The nanobody covered a mostly helical surface of the quinol monooxygenase YgiN from Hyphomicrobiales, where alanines, leucines and a tryptophan lay among charged and polar side chains. The structures described here were all predicted, and every effect on binding was computed from them rather than measured.

Target sequence: MSDQITPITFALIVRIPAEGVADFRAYEDAVLALLPEFNGRLERRLRNSDGTMEVHIVSFASEAAFQSYRNDPRRTAQAWLLERSSAKLELLPMMDV

Starting nanobody: QVQLQESGGGLVQPGGSLRLSCAASGSTVGIVILGWYRQAPGKQRELVAAIITTGSTGYADSVKGRFTISRDNAKNTVYLQMNSLKPEDTAVYYCTAIHSAERKLYWGQGTQVTVSS

A model of the two together, with the target as the first chain:
């Protein structure tokens, strides 16, 4: 019973000041580069017309996979970009209906 | 594929300076972040500095004010100017690149920097 395989899905809601969009997109590229190593999937990536909002639907095979992704030092090393962007993020657990 | 080649490492006295270079080749159009990590013996690899395509830079607190990252887009080359070097800066320095479309992090083979009197 070393692993619980319970698929999980999140909606990530991002609001980005206009001047922070380039920094946020670089942050996004850096962290999404790691996602497959943790069996994560980017199901949808949506952006509003002026680029100041994004919605991502992301899934992981398990809670353990998600936590490993969140805690990976290569991901946390990119926090400087997120901080510079002043983006506001809300991560919402979701399930299929 | 992206290939990264570092150069410029060596032995230097405390207080001295070195300039590291990293040339990127291959699929370079999609590179969005270039940067430097370092790994000292017995320690985890840590981010030192990074620069994105629009020019924003980030630095580890331990090197702010002493190190400067810059890039030459025509040559696909990133530089790390390292001033006021201290013994604790001794490490293998690795160039890194993040490719947007491939969603992949690339590493060079590393260059040794040794700060010792």
């Amino acid at each position: 019973m070393s692993d619980q395989i319970t698929p999980i899905t999140f909606a990530l809601i991002v609001r980005i000041p206009a001047e922070g969009v380039a920094d946020f997109r670089a942050y996004e590229d850096a962290v999404l580069a790691l996602l497959p190593e943790f069996n994560g999937r980017l199901e949808r990536r949506l952006r509003n017309s002026d680029g100041t909002m994004e919605v991502h639907i992301v899934s992981f095979a398990s809670e353990a996979a998600f936590q490993s992704y969140r805690n990976d030092p290569r991901r946390t090393a990119q926090a400087w970009l997120l901080e510079r962007s002043s983006a506001k993020l809300e991560l919402l657990p979701m399930m299929d209906v | 594929q992206v290939q990264l080649q570092e150069s410029g490492g060596g032995l230097v006295q405390p207080g001295g300076s070195l300039r590291l270079s990293c040339a990127a080749s291959g699929s370079t159009v999609g590179i969005v972040i270039l940067g430097w990590y370092r790994q000292a013996p017995g320690k985890q690899r840590e981010l030192v500095a990074a620069i994105i395509t629009t020019g924003s830079t980030g630095y580890a607190d331990s090197v702010k004010g002493r190190f400067t990252i810059s890039r030459d887009n025509a040559k696909n080359t990133v530089y790390l100017q390292m001033n006021s070097l201290k013994p604790e800066d001794t490490a293998v320095y690795y160039c890194t690149a993040i490719h947007s479309a491939e969603r992949k992090l690339y590493w060079g083979q590393g260059t040794q920097v040794t700060v010792s009197s």

Numbering runs sequentially along each chain, with no antibody scheme. Each candidate carried one replacement in the nanobody and was compared with the parent sequence, meaning the best design up to that point.

I52L, in CDR2, was disfavored by the calculation. Isoleucine had rested against the target's D23, A26 and L81, whereas leucine kept only the latter two. The nanobody's W107 gained contact with target R74, but its S56 lost a hydrogen bond to D23. Moving the side-chain branch outward may have disturbed the local fit.

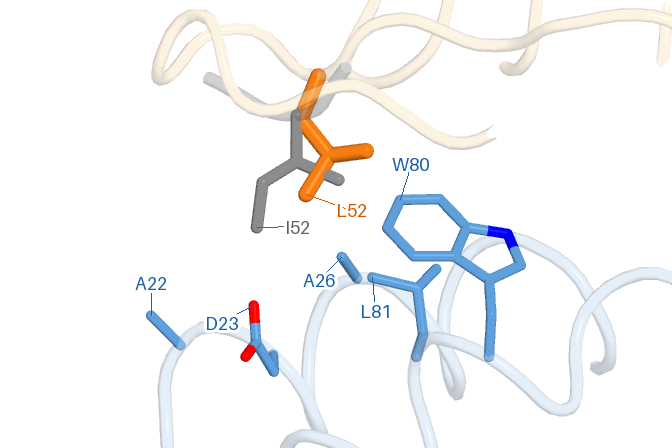
I52L near target D23, A26 and L81, with the old side chain gray, the new one orange and target residues blue. These views use one predicted model apiece and draw its polar contacts as dashes; a bond that most other predictions lack is treated as absent in the text.

The calculation strongly disfavored V32L in CDR1. Valine had lain against the target's D29, and with leucine the complex could not be modelled confidently. Perhaps there was no room for a longer side chain.

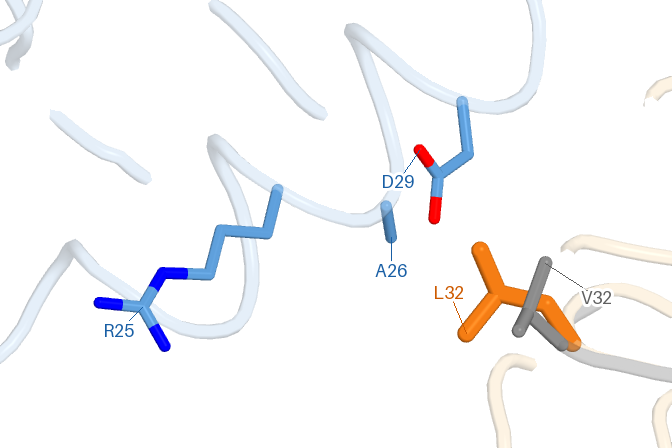
V32L beside target R25, A26 and D29.

R103E, in CDR3, was heavily disfavored. The arginine had been close to the target's R45, so reversing its charge might have relieved a repulsion, yet no reliable binding geometry emerged. That one charge pairing evidently did not capture the arginine's role.

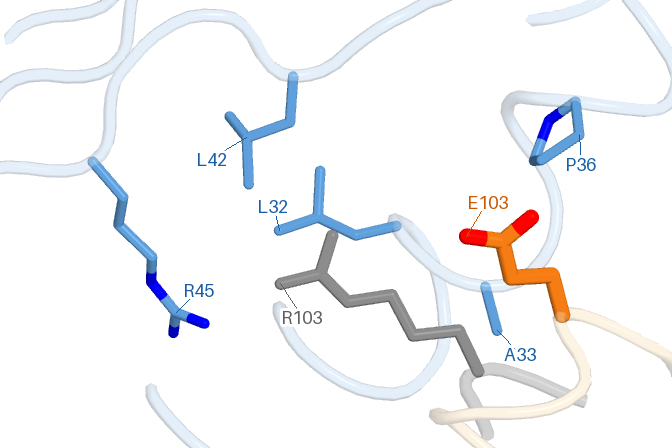
R103E with target L32, A33, P36, L42 and R45.

G58H, in CDR2, was disfavored. Glycine had only grazed the target's W80, and the histidine version had no dependable placement. A ring added so near the tryptophan may have crowded it.

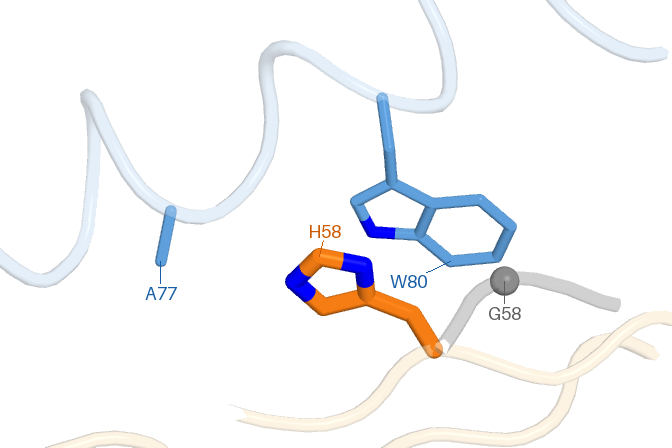
G58H next to target A77 and W80.

With I52W, the calculation came out strongly against the candidate. Isoleucine's contacts with target D23, A26 and L81 gave way to an uncertain complex, suggesting that an indole was too bulky for this spot between helices.

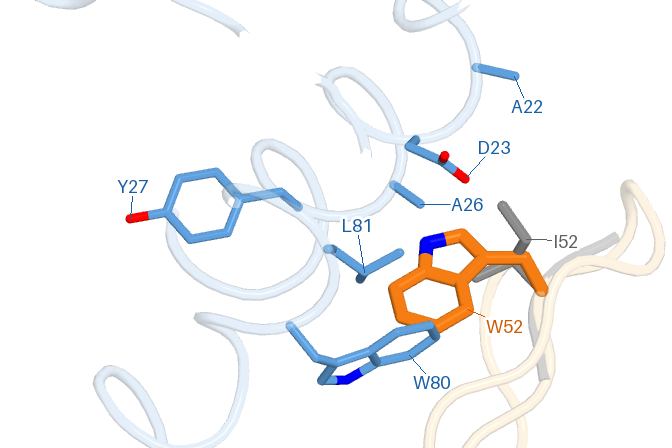
I52W, laid onto the parent's pose, among target D23, A26, W80 and L81.

K104E, in CDR3, was also strongly disfavored. Lysine had made only marginal contact with the target's A33, yet glutamate left the docking unresolved. That contact does not explain so large an effect, though added negative charge may have been unwelcome on a surface bearing D23 and D29.

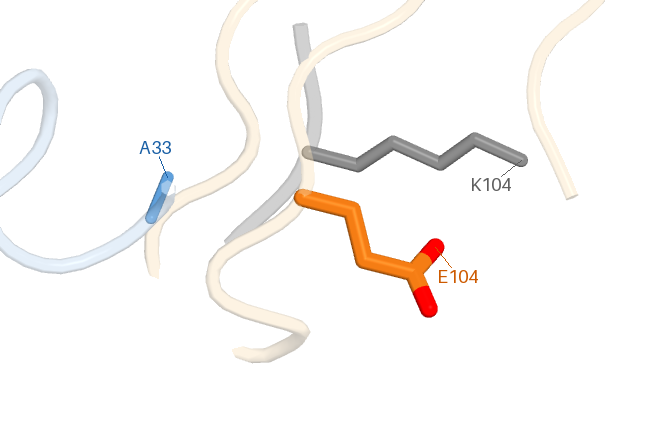
K104E near target A33.

L105M, in CDR3, was favored by the calculation and entered the parent sequence. Leucine had brushed the target's R74, while methionine lightly touched both R74 and L34. Its flexible, unbranched chain probably reached the hydrophobic L34 more easily. Meanwhile, the nanobody's S100 traded its hydrogen bond to target D29 for simple packing.

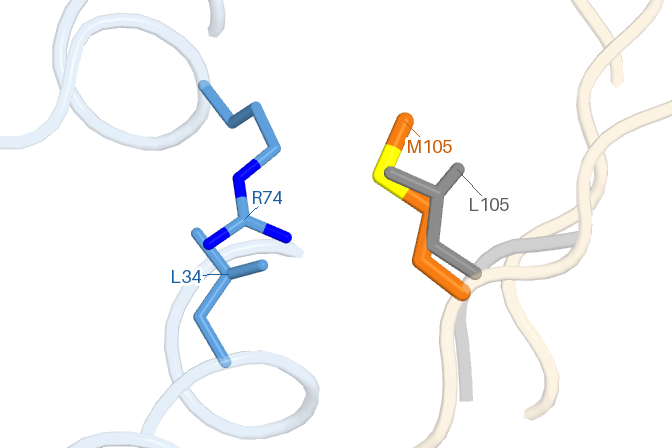
L105M with target L34 and R74.

The calculation heavily disfavored A50I in CDR2. Alanine's methyl group had sat against the target's W80, and isoleucine produced no trustworthy complex. The larger, branched group plausibly held the surfaces apart.

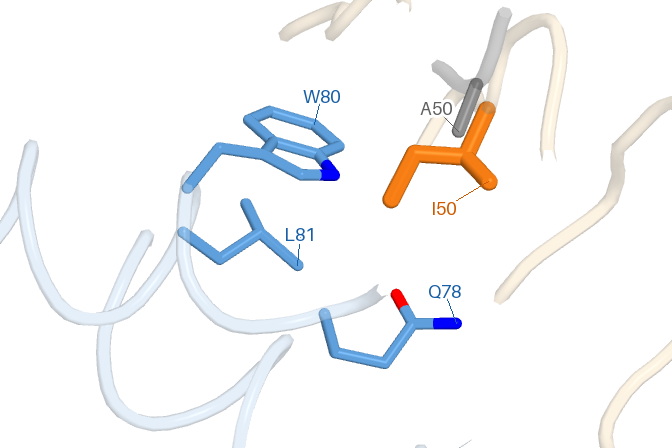
A50I facing target Q78, W80 and L81.

S100A, in CDR3, was favored and carried forward. Both serine and alanine leaned on the target's D29, so the contacts alone do not explain the gain. Since the serine no longer hydrogen-bonded to D29, removing its hydroxyl may have spared the cost of partly burying an unpaired polar group.

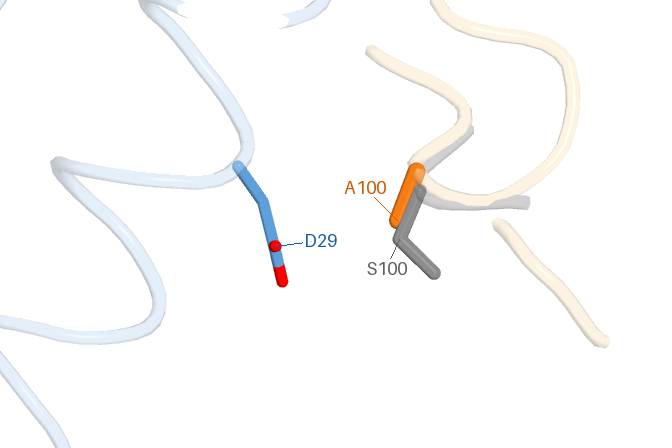
S100A beside target D29.

G58S was strongly disfavored. Serine turned glycine's faint touch on target W80 into real packing, but the nanobody's I33 lost contact with target A26, and its S56 lost the hydrogen bond to D23. Even a small side chain here seemed to shift the binder at the expense of other interactions.

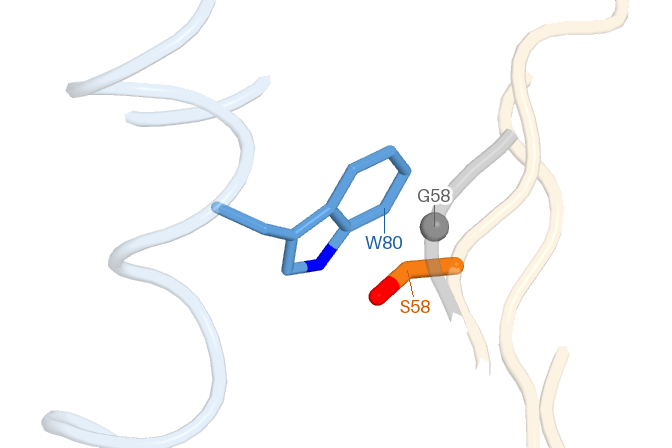
G58S next to target W80.

A50V was disfavored by a wide margin. Where alanine had fitted against the target's W80, valine left the nanobody without a credible position. Together with the isoleucine result, this suggested room for little more than a methyl group.

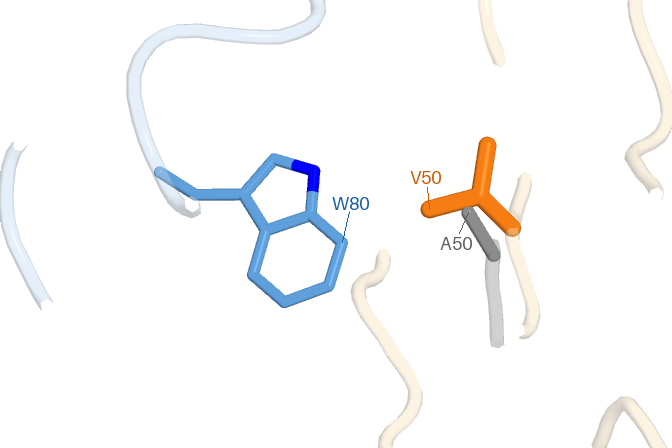
A50V facing target W80.

The calculation favored I52T, which joined the parent sequence. By then isoleucine had been touching target A26, W80 and L81. Threonine retained only L81, and the nanobody's I33 also lost contact with A26, so extra packing cannot account for the gain. Threonine keeps isoleucine's branch next to the backbone in a smaller, more polar form, which may have suited a tight site.

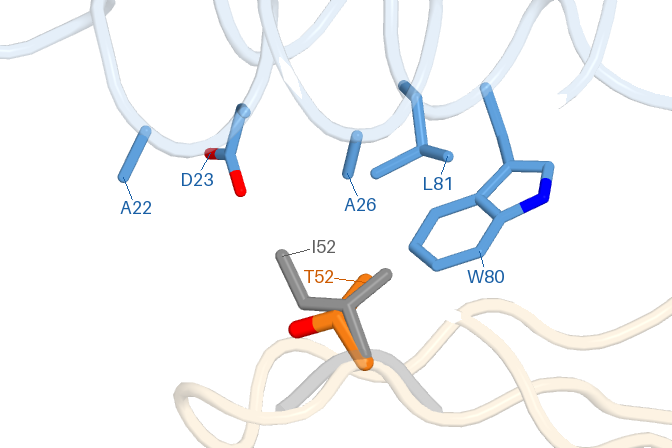
I52T among target A22, D23, A26, W80 and L81.

G58L was sharply disfavored. Glycine's slight contact with target W80 was replaced by a complex too uncertain to interpret. With histidine, serine and leucine all faring worse, the likely requirement was the absence of a side chain, or a backbone shape that glycine allows.

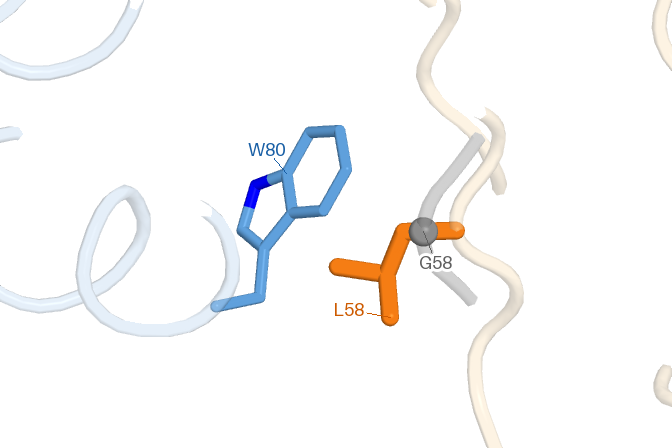
G58L next to target W80.

I33N, in CDR1, was favored and retained in the parent sequence. Isoleucine had been resting on the target's L81, whereas asparagine hydrogen-bonded to the backbone of target A26. The nanobody's I98 gained contacts with target D29 and A33, while its A100 lost D29. A short amide could plausibly anchor the loop to the helix and let CDR3 settle differently.

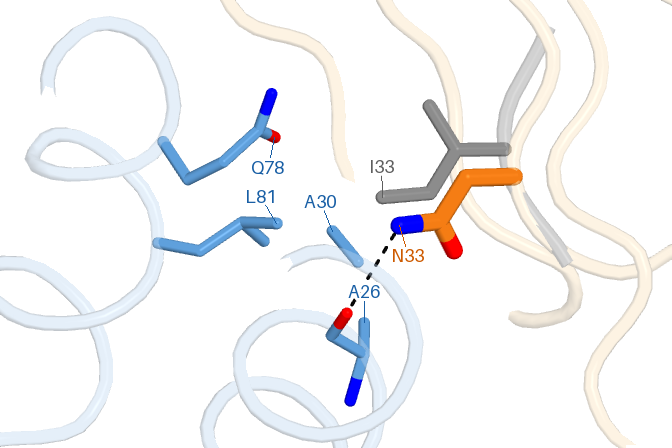
I33N among target A26, A30, Q78 and L81.

The calculation strongly disfavored R103D. In this parent the arginine lay against the target's L32, and aspartate gave no convincing docked structure. Both acidic replacements had now fared badly, perhaps because they lacked arginine's long reach, its positive charge, or both.

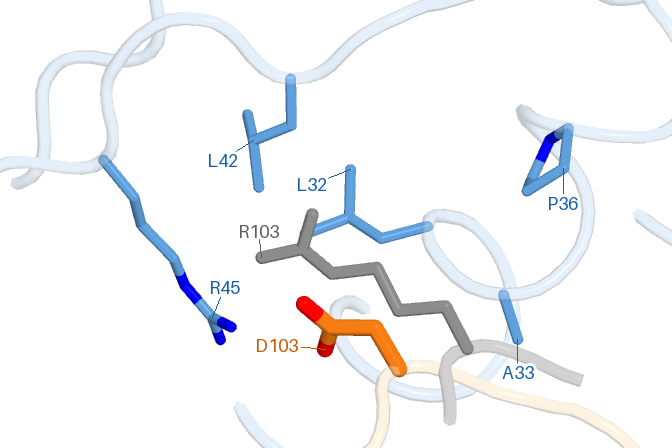
R103D with target L32, A33, P36, L42 and R45.

T52L was disfavored. Threonine had by now been contacting target A26 and L81, and leucine kept only A26. The nanobody's T57 gained a backbone hydrogen bond to target R84, but the bonds from N33 to A26 and from S56 to D23 vanished, as did I98's contact with target A33. Leucine had thus cost the D23 bond in two backgrounds, consistent with a poor shape for this site.

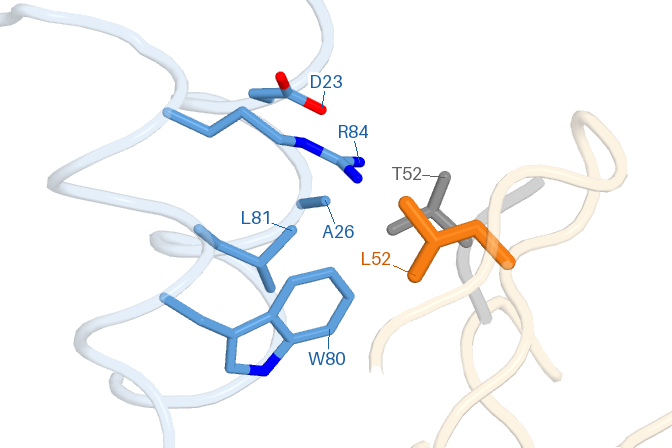
T52L among target D23, A26, W80, L81 and R84.

N33Y was disfavored by the calculation. Tyrosine lay against target A30, Q78 and L81 and hydrogen-bonded to Q78, but gave up asparagine's bond to the A26 backbone. The nanobody's A100 regained target D29, while I98 lost D29 and A33. The ring's new interactions apparently did not repay these losses.

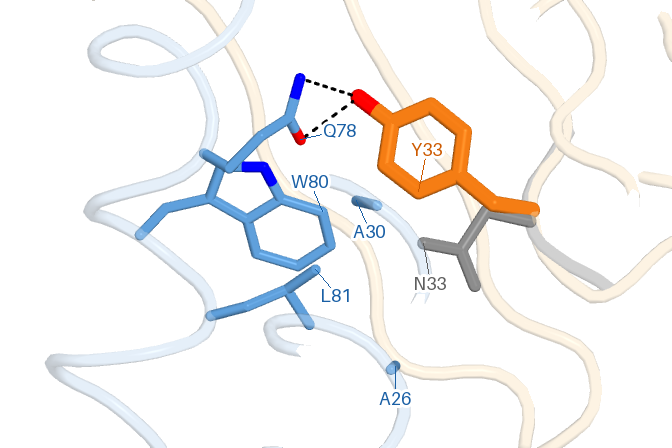
N33Y among target A26, A30, Q78, W80 and L81.

The calculation likewise disfavored N33M. Methionine exchanged the hydrogen bond to target A26 for contact with L81, much as isoleucine had been placed. Again the nanobody's A100 recovered target D29 and I98 lost D29 and A33, suggesting that asparagine's bond and the broader seating of I98 went together.

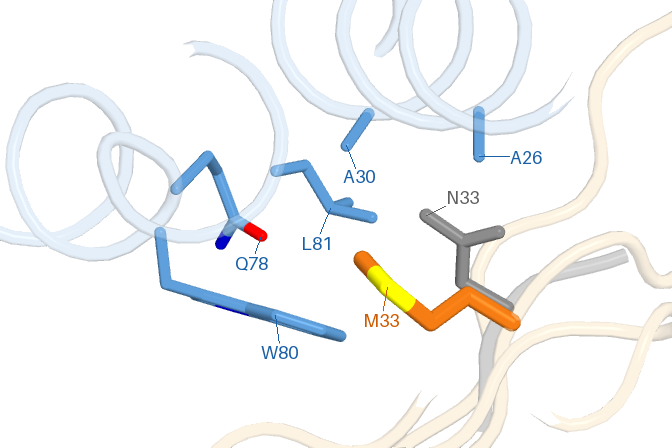
N33M among target A26, A30, Q78, W80 and L81.

The best design overall combined I33N, I52T, S100A and L105M. It was strongly favored over the starting nanobody, and its predicted interface was confident.

Final nanobody: QVQLQESGGGLVQPGGSLRLSCAASGSTVGIVNLGWYRQAPGKQRELVAAITTTGSTGYADSVKGRFTISRDNAKNTVYLQMNSLKPEDTAVYYCTAIHAAERKMYWGQGTQVTVSS

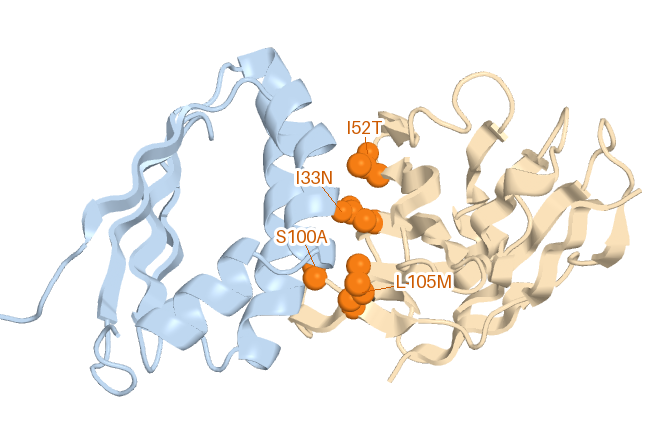
The whole final complex, with the target pale blue, the nanobody pale orange and side chains that differ from the start shown as orange spheres.

For this target, the predictions favored a close fit built from compact side chains and well-placed hydrogen bonds. In CDR1, that meant valine at 32 against target D29 and a short amide at 33 bonding to the A26 backbone. In CDR2, it meant alanine at 50 and glycine at 58 beside target W80, and a small, branched threonine at 52 against A26 and L81. The nanobody's S56 bonded to target D23 and R84, though it was never itself varied.

In CDR3, the predictions favored alanine at 100, arginine at 103 against target L32, lysine at 104 and a flexible methionine at 105 reaching L34. The nanobody's hydrophobic I98 covered target D29, A30 and A33, and framework residues L47 and W107 met A77 and R74, all three untested by replacement. The changes to avoid, by these predictions, were added bulk at nanobody positions 32, 50, 52 and 58, large hydrophobic or aromatic groups at 33, and acidic residues at 103 or 104.